# An antibody Fv against a Pseudomonas aeruginosa universal stress protein

The target is a universal stress protein from Pseudomonas aeruginosa, possibly a single domain of it: MIRHLLVAHDLTPEADVALARAAQLARQHDARVSLLHVYDPGLSASAVKTVSAMLQLKRKEAGLDEDSAIHLFVARREIWRGFAQ

The starting design is an antibody Fv with heavy and light variable domains: VH: DVQLQESGPSLVKPSQTLSLTCSVTGDSITSDAWSWIRKFPGNRLEYMGYVDYDGSAYYNPSLKSRISITRDTSKNQYYLDLNSVTTEDTATYYCANDDGPYWGQGTLVTVSA VL: DIVLTQSPATLSVTPGNSVSLSCRASQSVIAFLHWYQQKSHESPRLLIKYATMRESGIPSRFSGSGSGTDFTLSINSVETEDFGMYFCQQRQSTPYTFGGGTKLEIK

Predicted structure:
């Protein structure tokens, strides 16, 4: 029994296809969908906001609503920033 | 209606510090991340770094410890300091919001004895 | 550092014809590729962000495609104001890097 579908989305056309398929399966099983994206630690907070907005658009285009979660993770490596160094 | 304007010297001697100012109008510099980019003779572009919402900065490792990007929120300005310059640092310097689309007009800085 | 190779270095075209500009990355940048136009004595102008997203105010004759390592900027029915330099930039990992550019010129 499928309850929750997790889709890794890297903003590519291939990921759009996977998201569309997951959305279709979620409707068939009354399951939730969550989007996952991992970003470079060097991205500015402004760039991260842009990526988040793009993923929200992809979610909307797949016919998913706000109940579908979007999770952004920073890549696990040392971040070089003025405050951290 | 966001506008950026570079200012500073157009000629700097080798071993000195290149210091530039970007004046931002139409938005507060605490609302975005702000970067410096330079274009060398021969059309090569180099991303130099940014200062983020909170005043923290990122620097291109190719500039190592020569670069500093800082800001003054009361003046709505941010700054580039590039230490120990050589003739290889001759370029047109641009300020920009980090994720685009706003760019300054650019300022040519020549490093020459 | 991720190297971006743009080809051709120069592209001559008669206005009204369509062209494609190539940008190839030395490793995957996923979709984190931007396209800029720069005309003589002007600042770079952001055309396309994240491989396919046309920036507000950019004419619809500009479009971007590709993912991973191979990217294309397409200009349908080139207009006289389109001549100049075109640069790609990857923003997948720091340091961000630019391609060497393609010069679009009148044939």

Numbering is sequential along each chain and follows no antibody scheme. Residues marked heavy or light belong to the binder, and all others to the target. All structures, and all verdicts on whether binding rises, falls or holds, are computed rather than measured.

The Fv sits across the target's Asp40–Ser44 loop and the helix that follows. Heavy Tyr50, heavy Asp52 and light Tyr96 hydrogen-bond to the backbone between Gly42 and Ala45. Light Tyr50 lies against Thr50 and Met54 on the helix, while light CDR1 reaches Asp10 and Leu11. Each mutant is compared with the parent sequence, meaning the best design up to that point.

## The two Tyr50 side chains and the light-chain rim

The mutant with heavy Tyr50→Arg and light Tyr50→Asp should bind less avidly than the parent sequence. Heavy Tyr50 packs on Ser44 and hydrogen-bonds to the backbone of Gly42 and Ser44, while light Tyr50 covers part of the helix. The mutant cannot be docked with confidence. Charged groups are probably poor substitutes for these rings, although either replacement could be responsible.

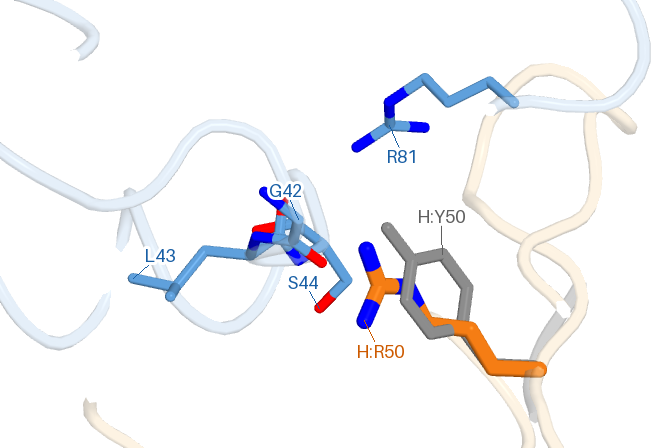
Heavy Tyr50→Arg, laid onto the parent's pose near Gly42, Leu43, Ser44 and Arg81, with the old side chain gray, the new one orange and target residues blue. Each close-up shows one of several predicted models, with close polar atoms joined by dashes; the discussion ignores those that don't recur across predictions.

Light Met53→Gln with light Ser93→Glu, set against the parent sequence, gives a predicted advantage to the mutant. Light Gln53 only grazes Met54, on which the methionine packs. Light Glu93 rests on Asp40 as the serine does, but brings like charges together, so the local contacts do not explain the gain.

Elsewhere, light Thr94 gains hydrogen bonding to Arg77, and heavy Tyr59 pairs backbone to backbone with Trp80. These contacts may outweigh the loss of light Ser67's packing on Thr12 and light Tyr96's bond to Gly42. Both replacements are carried forward.

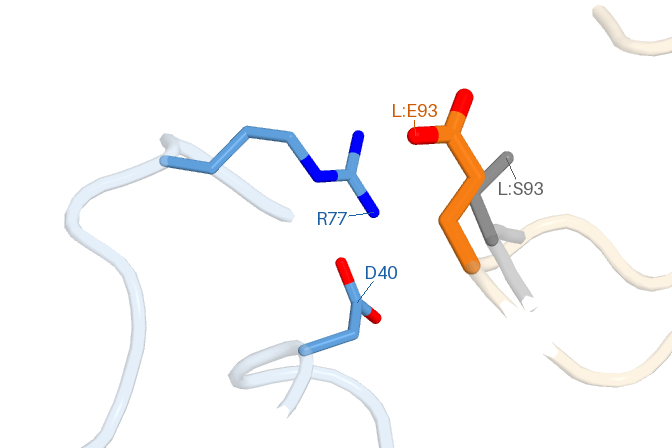
Light Ser93→Glu with target Asp40 and Arg77.

## The turn from loop into helix

Heavy Asp52→Ala with light Tyr96→His makes for a far worse binder in the prediction. Heavy Asp52 packs on Ser44 and Ala45 and hydrogen-bonds to the Ala45 backbone, whereas light Tyr96 now only brushes Gly42–Ser44. No reliable arrangement emerges for the mutant. A carboxylate suits the exposed backbone amides at a helix start and alanine cannot imitate it, but the histidine may share the blame.

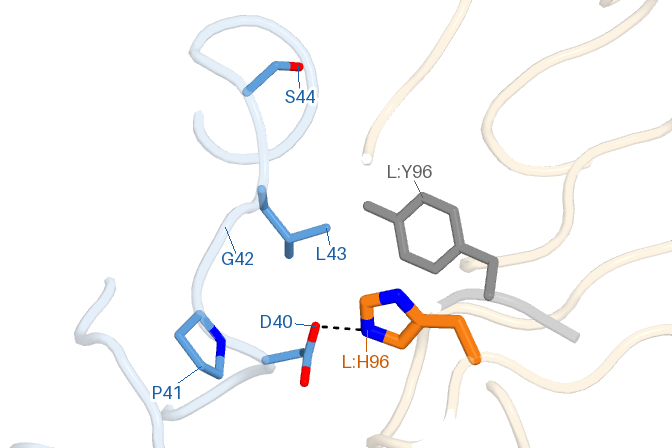
Light Tyr96→His beside target Asp40 through Ser44.

Following heavy Asp99→His, predicted binding is greatly reduced. The aspartate, in heavy CDR3, hydrogen-bonds to Thr50 on the helix, and with histidine the placement of the Fv becomes uncertain. This replacement stands alone, so the position matters, plausibly because a compact, charged acceptor fits where a bulkier ring does not.

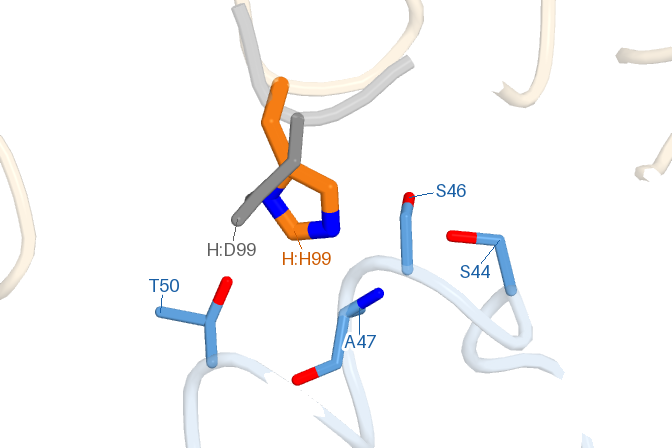
Heavy Asp99→His near target Ser44, Ser46, Ala47 and Thr50.

According to the prediction, the mutant with heavy Tyr50→His and light Tyr50→Trp binds far worse than the parent sequence. Heavy Tyr50 by now hydrogen-bonds to Arg81 and along the Gly42–Ser44 backbone, and light Tyr50 still packs on Thr50 and Met54. The mutant finds no convincing pose, so keeping both positions aromatic is not enough. Histidine may fall short of the loop, or tryptophan may crowd the helix.

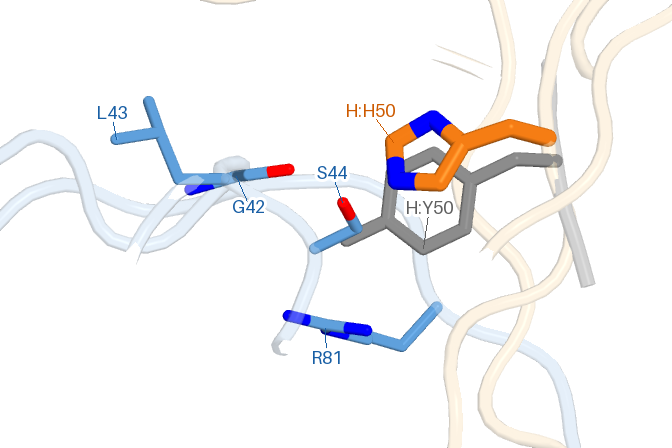
Heavy Tyr50→His, overlaid on the parent's pose with target Gly42, Leu43, Ser44 and Arg81.

## Light CDR1 and heavy CDR2

The binder with light Ile30→Ala should bind more avidly than the parent sequence. The isoleucine packs on Asp10 and Thr12. Alanine keeps the Asp10 contact, and light Ser67, in the framework, regains its place against Thr12. A smaller side chain may let this polar edge of the target settle closer. The replacement is carried forward.

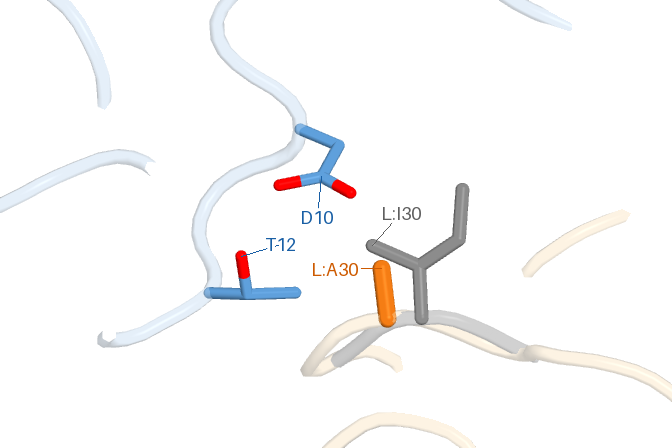
Light Ile30→Ala beside target Asp10 and Thr12.

For heavy Tyr53→His with heavy Tyr59→Asp, the computed advantage goes to the parent sequence. Heavy His53 scarcely reaches Ala45, on which the tyrosine packs. Heavy Asp59 keeps neither the backbone pairing with Trp80 nor the packing on Arg81 and Gly82. Heavy Tyr50 and heavy Ser56 also lose their bonds to Arg81, and heavy Asp52 slips off Ala45. Loosening at both sites probably adds up, though neither replacement is isolated.

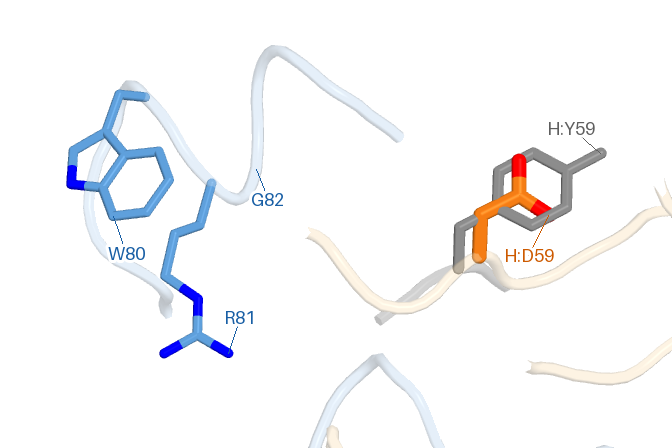
Heavy Tyr59→Asp with target Trp80, Arg81 and Gly82.

Heavy Tyr58→Arg with light Tyr50→Met is predicted to make a far worse binder. The methionine preserves the packing on Thr50 and Met54, but heavy Arg58 lies on Gly42 instead of Ile79, and the whole Fv shifts. Heavy Tyr50 loses its bonds to Leu43, Ser44 and Arg81. New contacts with Ser44, Ser46 and Lys49 apparently do not compensate. A positive charge near Arg81 is a plausible culprit, although the methionine is not cleared.

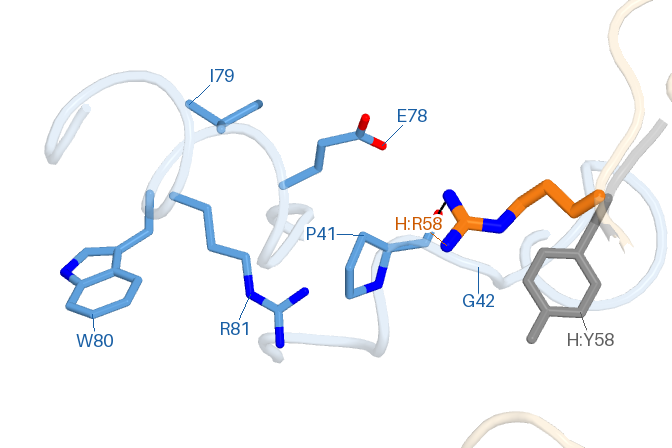
Heavy Tyr58→Arg among target Pro41, Gly42 and Glu78 through Arg81.

With light Phe32→Gly, modelled binding is sharply reduced. The phenyl ring packs on Leu11, His37 and Val51, a largely nonpolar patch. Glycine leaves nothing to cover it, and no dependable complex is predicted. The ring appears to be an anchor, and glycine's flexibility may also unsettle light CDR1.

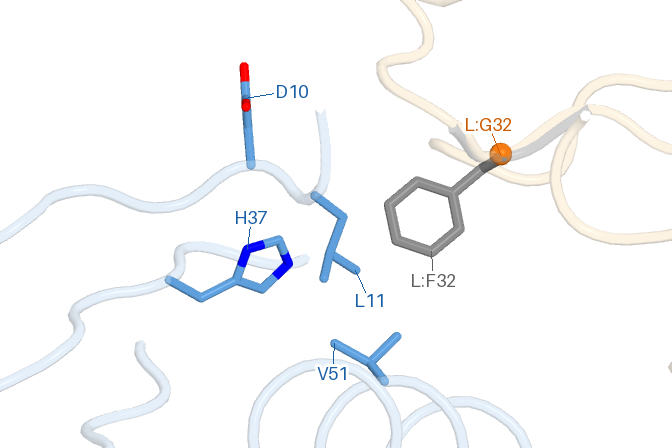
Light Phe32→Gly, placed on the parent's pose with target Asp10, Leu11, His37 and Val51.

## Around the Gly42–Ser44 loop

The mutant with light Arg91→His and light Tyr96→Arg is predicted to bind far worse than the parent sequence. Light Arg91 just skims Leu43, and light Tyr96 skims Gly42–Ser44, yet the mutant has no well-defined binding position. Such faint contacts do not explain the loss. These side chains may help shape light CDR3 or its junction with the heavy chain.

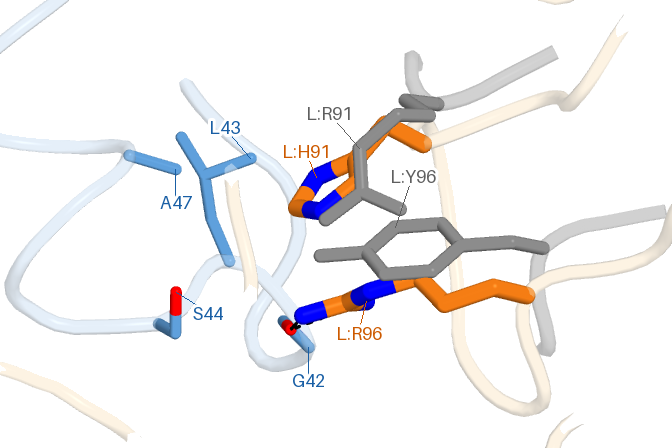
Light Tyr96→Arg and light Arg91→His near target Gly42, Leu43, Ser44 and Ala47.

The binder with heavy Ala33→Val and heavy Tyr50→Leu should bind far less avidly than the parent sequence. Heavy Ala33 sits at the margin of Ser44 and Ser46, where valine could be too bulky. Leucine lacks the hydroxyl with which heavy Tyr50 engages the loop backbone and Arg81. How the mutant would sit is unresolved. Every mutant lacking this tyrosine fares worse, though each also carries a second replacement.

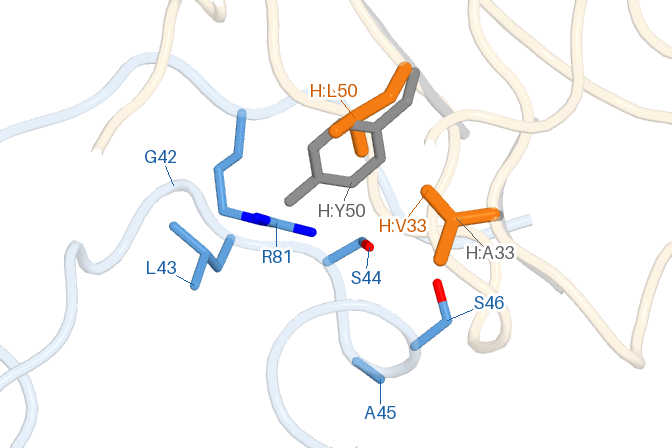
Heavy Tyr50→Leu and heavy Ala33→Val, superposed on the parent's pose with target Gly42 through Ser46 and Arg81.

## Along the target's C-terminal loop

Heavy Tyr58→Leu with heavy Tyr59→Ser comes out as a predicted near tie, and the parent sequence is kept. Heavy Leu58 trades Ile79 for packing on Gly42 and Arg81. Heavy Ser59 makes no lasting contact, and heavy Ser56 loses its bond to Arg81. The contacts of heavy Tyr59 therefore seem dispensable, at least with leucine next door.

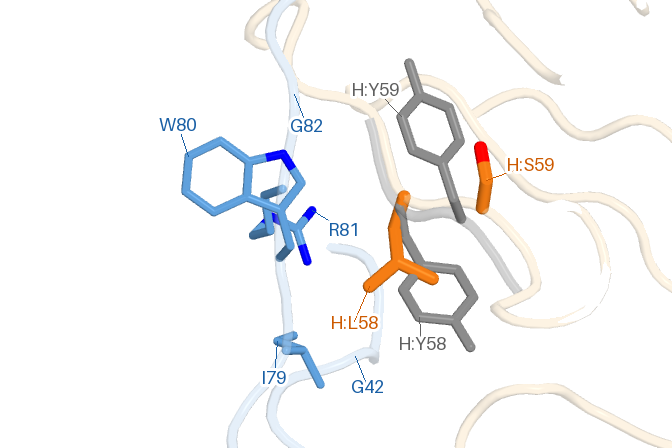
Heavy Tyr58→Leu and heavy Tyr59→Ser with target Gly42 and Ile79 through Gly82.

Heavy Tyr58→Gly makes for a far worse binder by computation. The packing on Ile79 disappears with nothing in its place. Heavy Tyr50 loses its bond to the Ser44 backbone, heavy Ser56 its bond to Arg81, and heavy Ala57 its backbone pairing with Gly82. Taken with the leucine and arginine mutants, this suggests that uncharged bulk here steadies heavy CDR2 against the target.

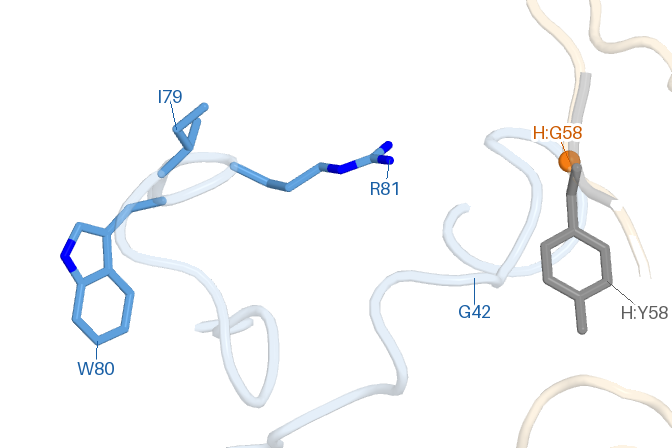
Heavy Tyr58→Gly near target Gly42, Ile79, Trp80 and Arg81.

Following heavy Asp32→Thr and heavy Ser56→Thr, predicted binding is enhanced. Heavy Thr32 hydrogen-bonds to Ser46 just as the aspartate does, so that bond needs no charge. Heavy Thr56 gives up the serine's bond to Arg81 and packs on Ala84, perhaps through its added methyl group. Heavy Asp52 loses its packing on Ala45, and heavy Asp98 its bond to Ser44. The credit cannot be divided between the replacements, and both are carried forward.

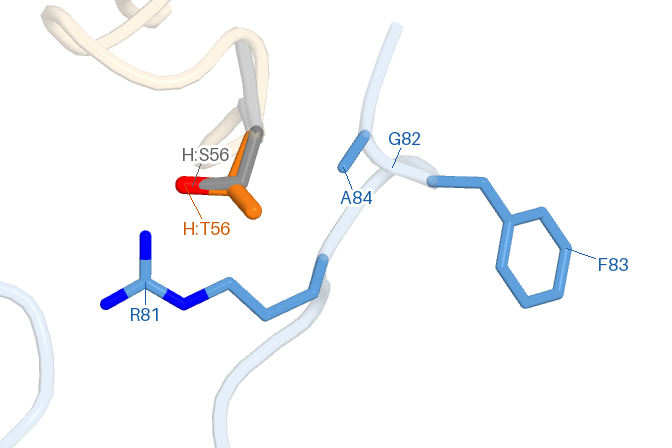
Heavy Ser56→Thr beside target Arg81, Gly82, Phe83 and Ala84.

According to the prediction, the heavy Ala57→Thr mutant binds worse than the parent sequence. The alanine pairs backbone to backbone with Gly82, whereas the threonine holds no stable contact. Heavy Thr56 also leaves Ala84, heavy Tyr58 leaves Ile79, and heavy Tyr50 loses Arg81. A branched side chain probably hinders the close approach that backbone pairing requires.

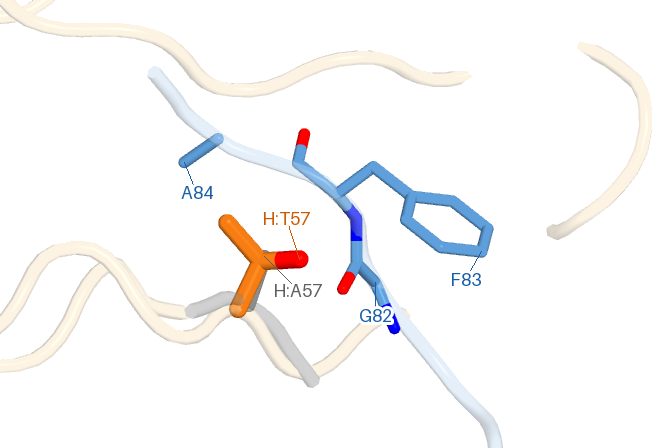
Heavy Ala57→Thr with target Gly82, Phe83 and Ala84.

## The assembled interface

The best design carries heavy Asp32→Thr and Ser56→Thr, together with light Ile30→Ala, Met53→Gln and Ser93→Glu. It is predicted to bind far better than the starting design, through a confidently modelled interface.

Its sequence is: VH: DVQLQESGPSLVKPSQTLSLTCSVTGDSITSTAWSWIRKFPGNRLEYMGYVDYDGTAYYNPSLKSRISITRDTSKNQYYLDLNSVTTEDTATYYCANDDGPYWGQGTLVTVSA VL: DIVLTQSPATLSVTPGNSVSLSCRASQSVAAFLHWYQQKSHESPRLLIKYATQRESGIPSRFSGSGSGTDFTLSINSVETEDFGMYFCQQRQETPYTFGGGTKLEIK

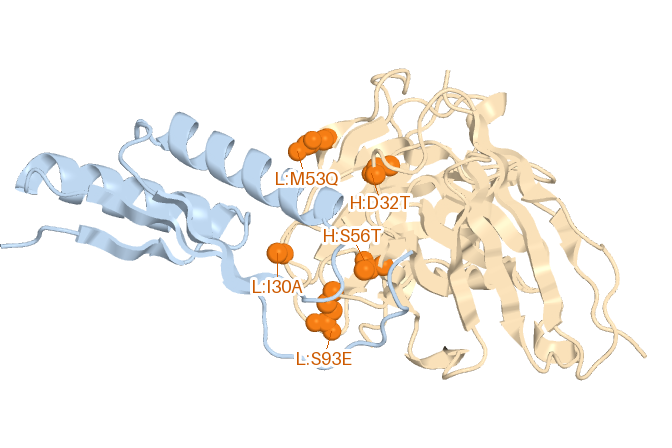
The final complex, with the target pale blue, the binder pale orange and the side chains that differ from the start as orange spheres.

## What the target asks of a binder

At the centre, the predictions favor hydrogen bonds to the exposed Gly42–Ala45 backbone, supplied by heavy Tyr50 and heavy Asp52. On the light chain they favor Phe32 against Leu11 and Val51, Tyr50 on the helix, and an undisturbed Arg91 and Tyr96 in CDR3. Of these residues, only light Phe32 is tested alone. Heavy position 99 prefers aspartate to histidine, although its Thr50 bond is not evident in the final complex.

Along Ile79–Ala84, the predictions favor a small residue at heavy 57 and a large uncharged one at heavy 58, with more freedom at heavy 59. The periphery is where predicted gains arise: alanine at light 30, threonines at heavy 32 and 56 as a pair, and light Gln53 with light Glu93. The changes to avoid are stripping heavy Tyr58 or light Phe32 to glycine, branching at heavy 57, and putting charges in place of the central tyrosines.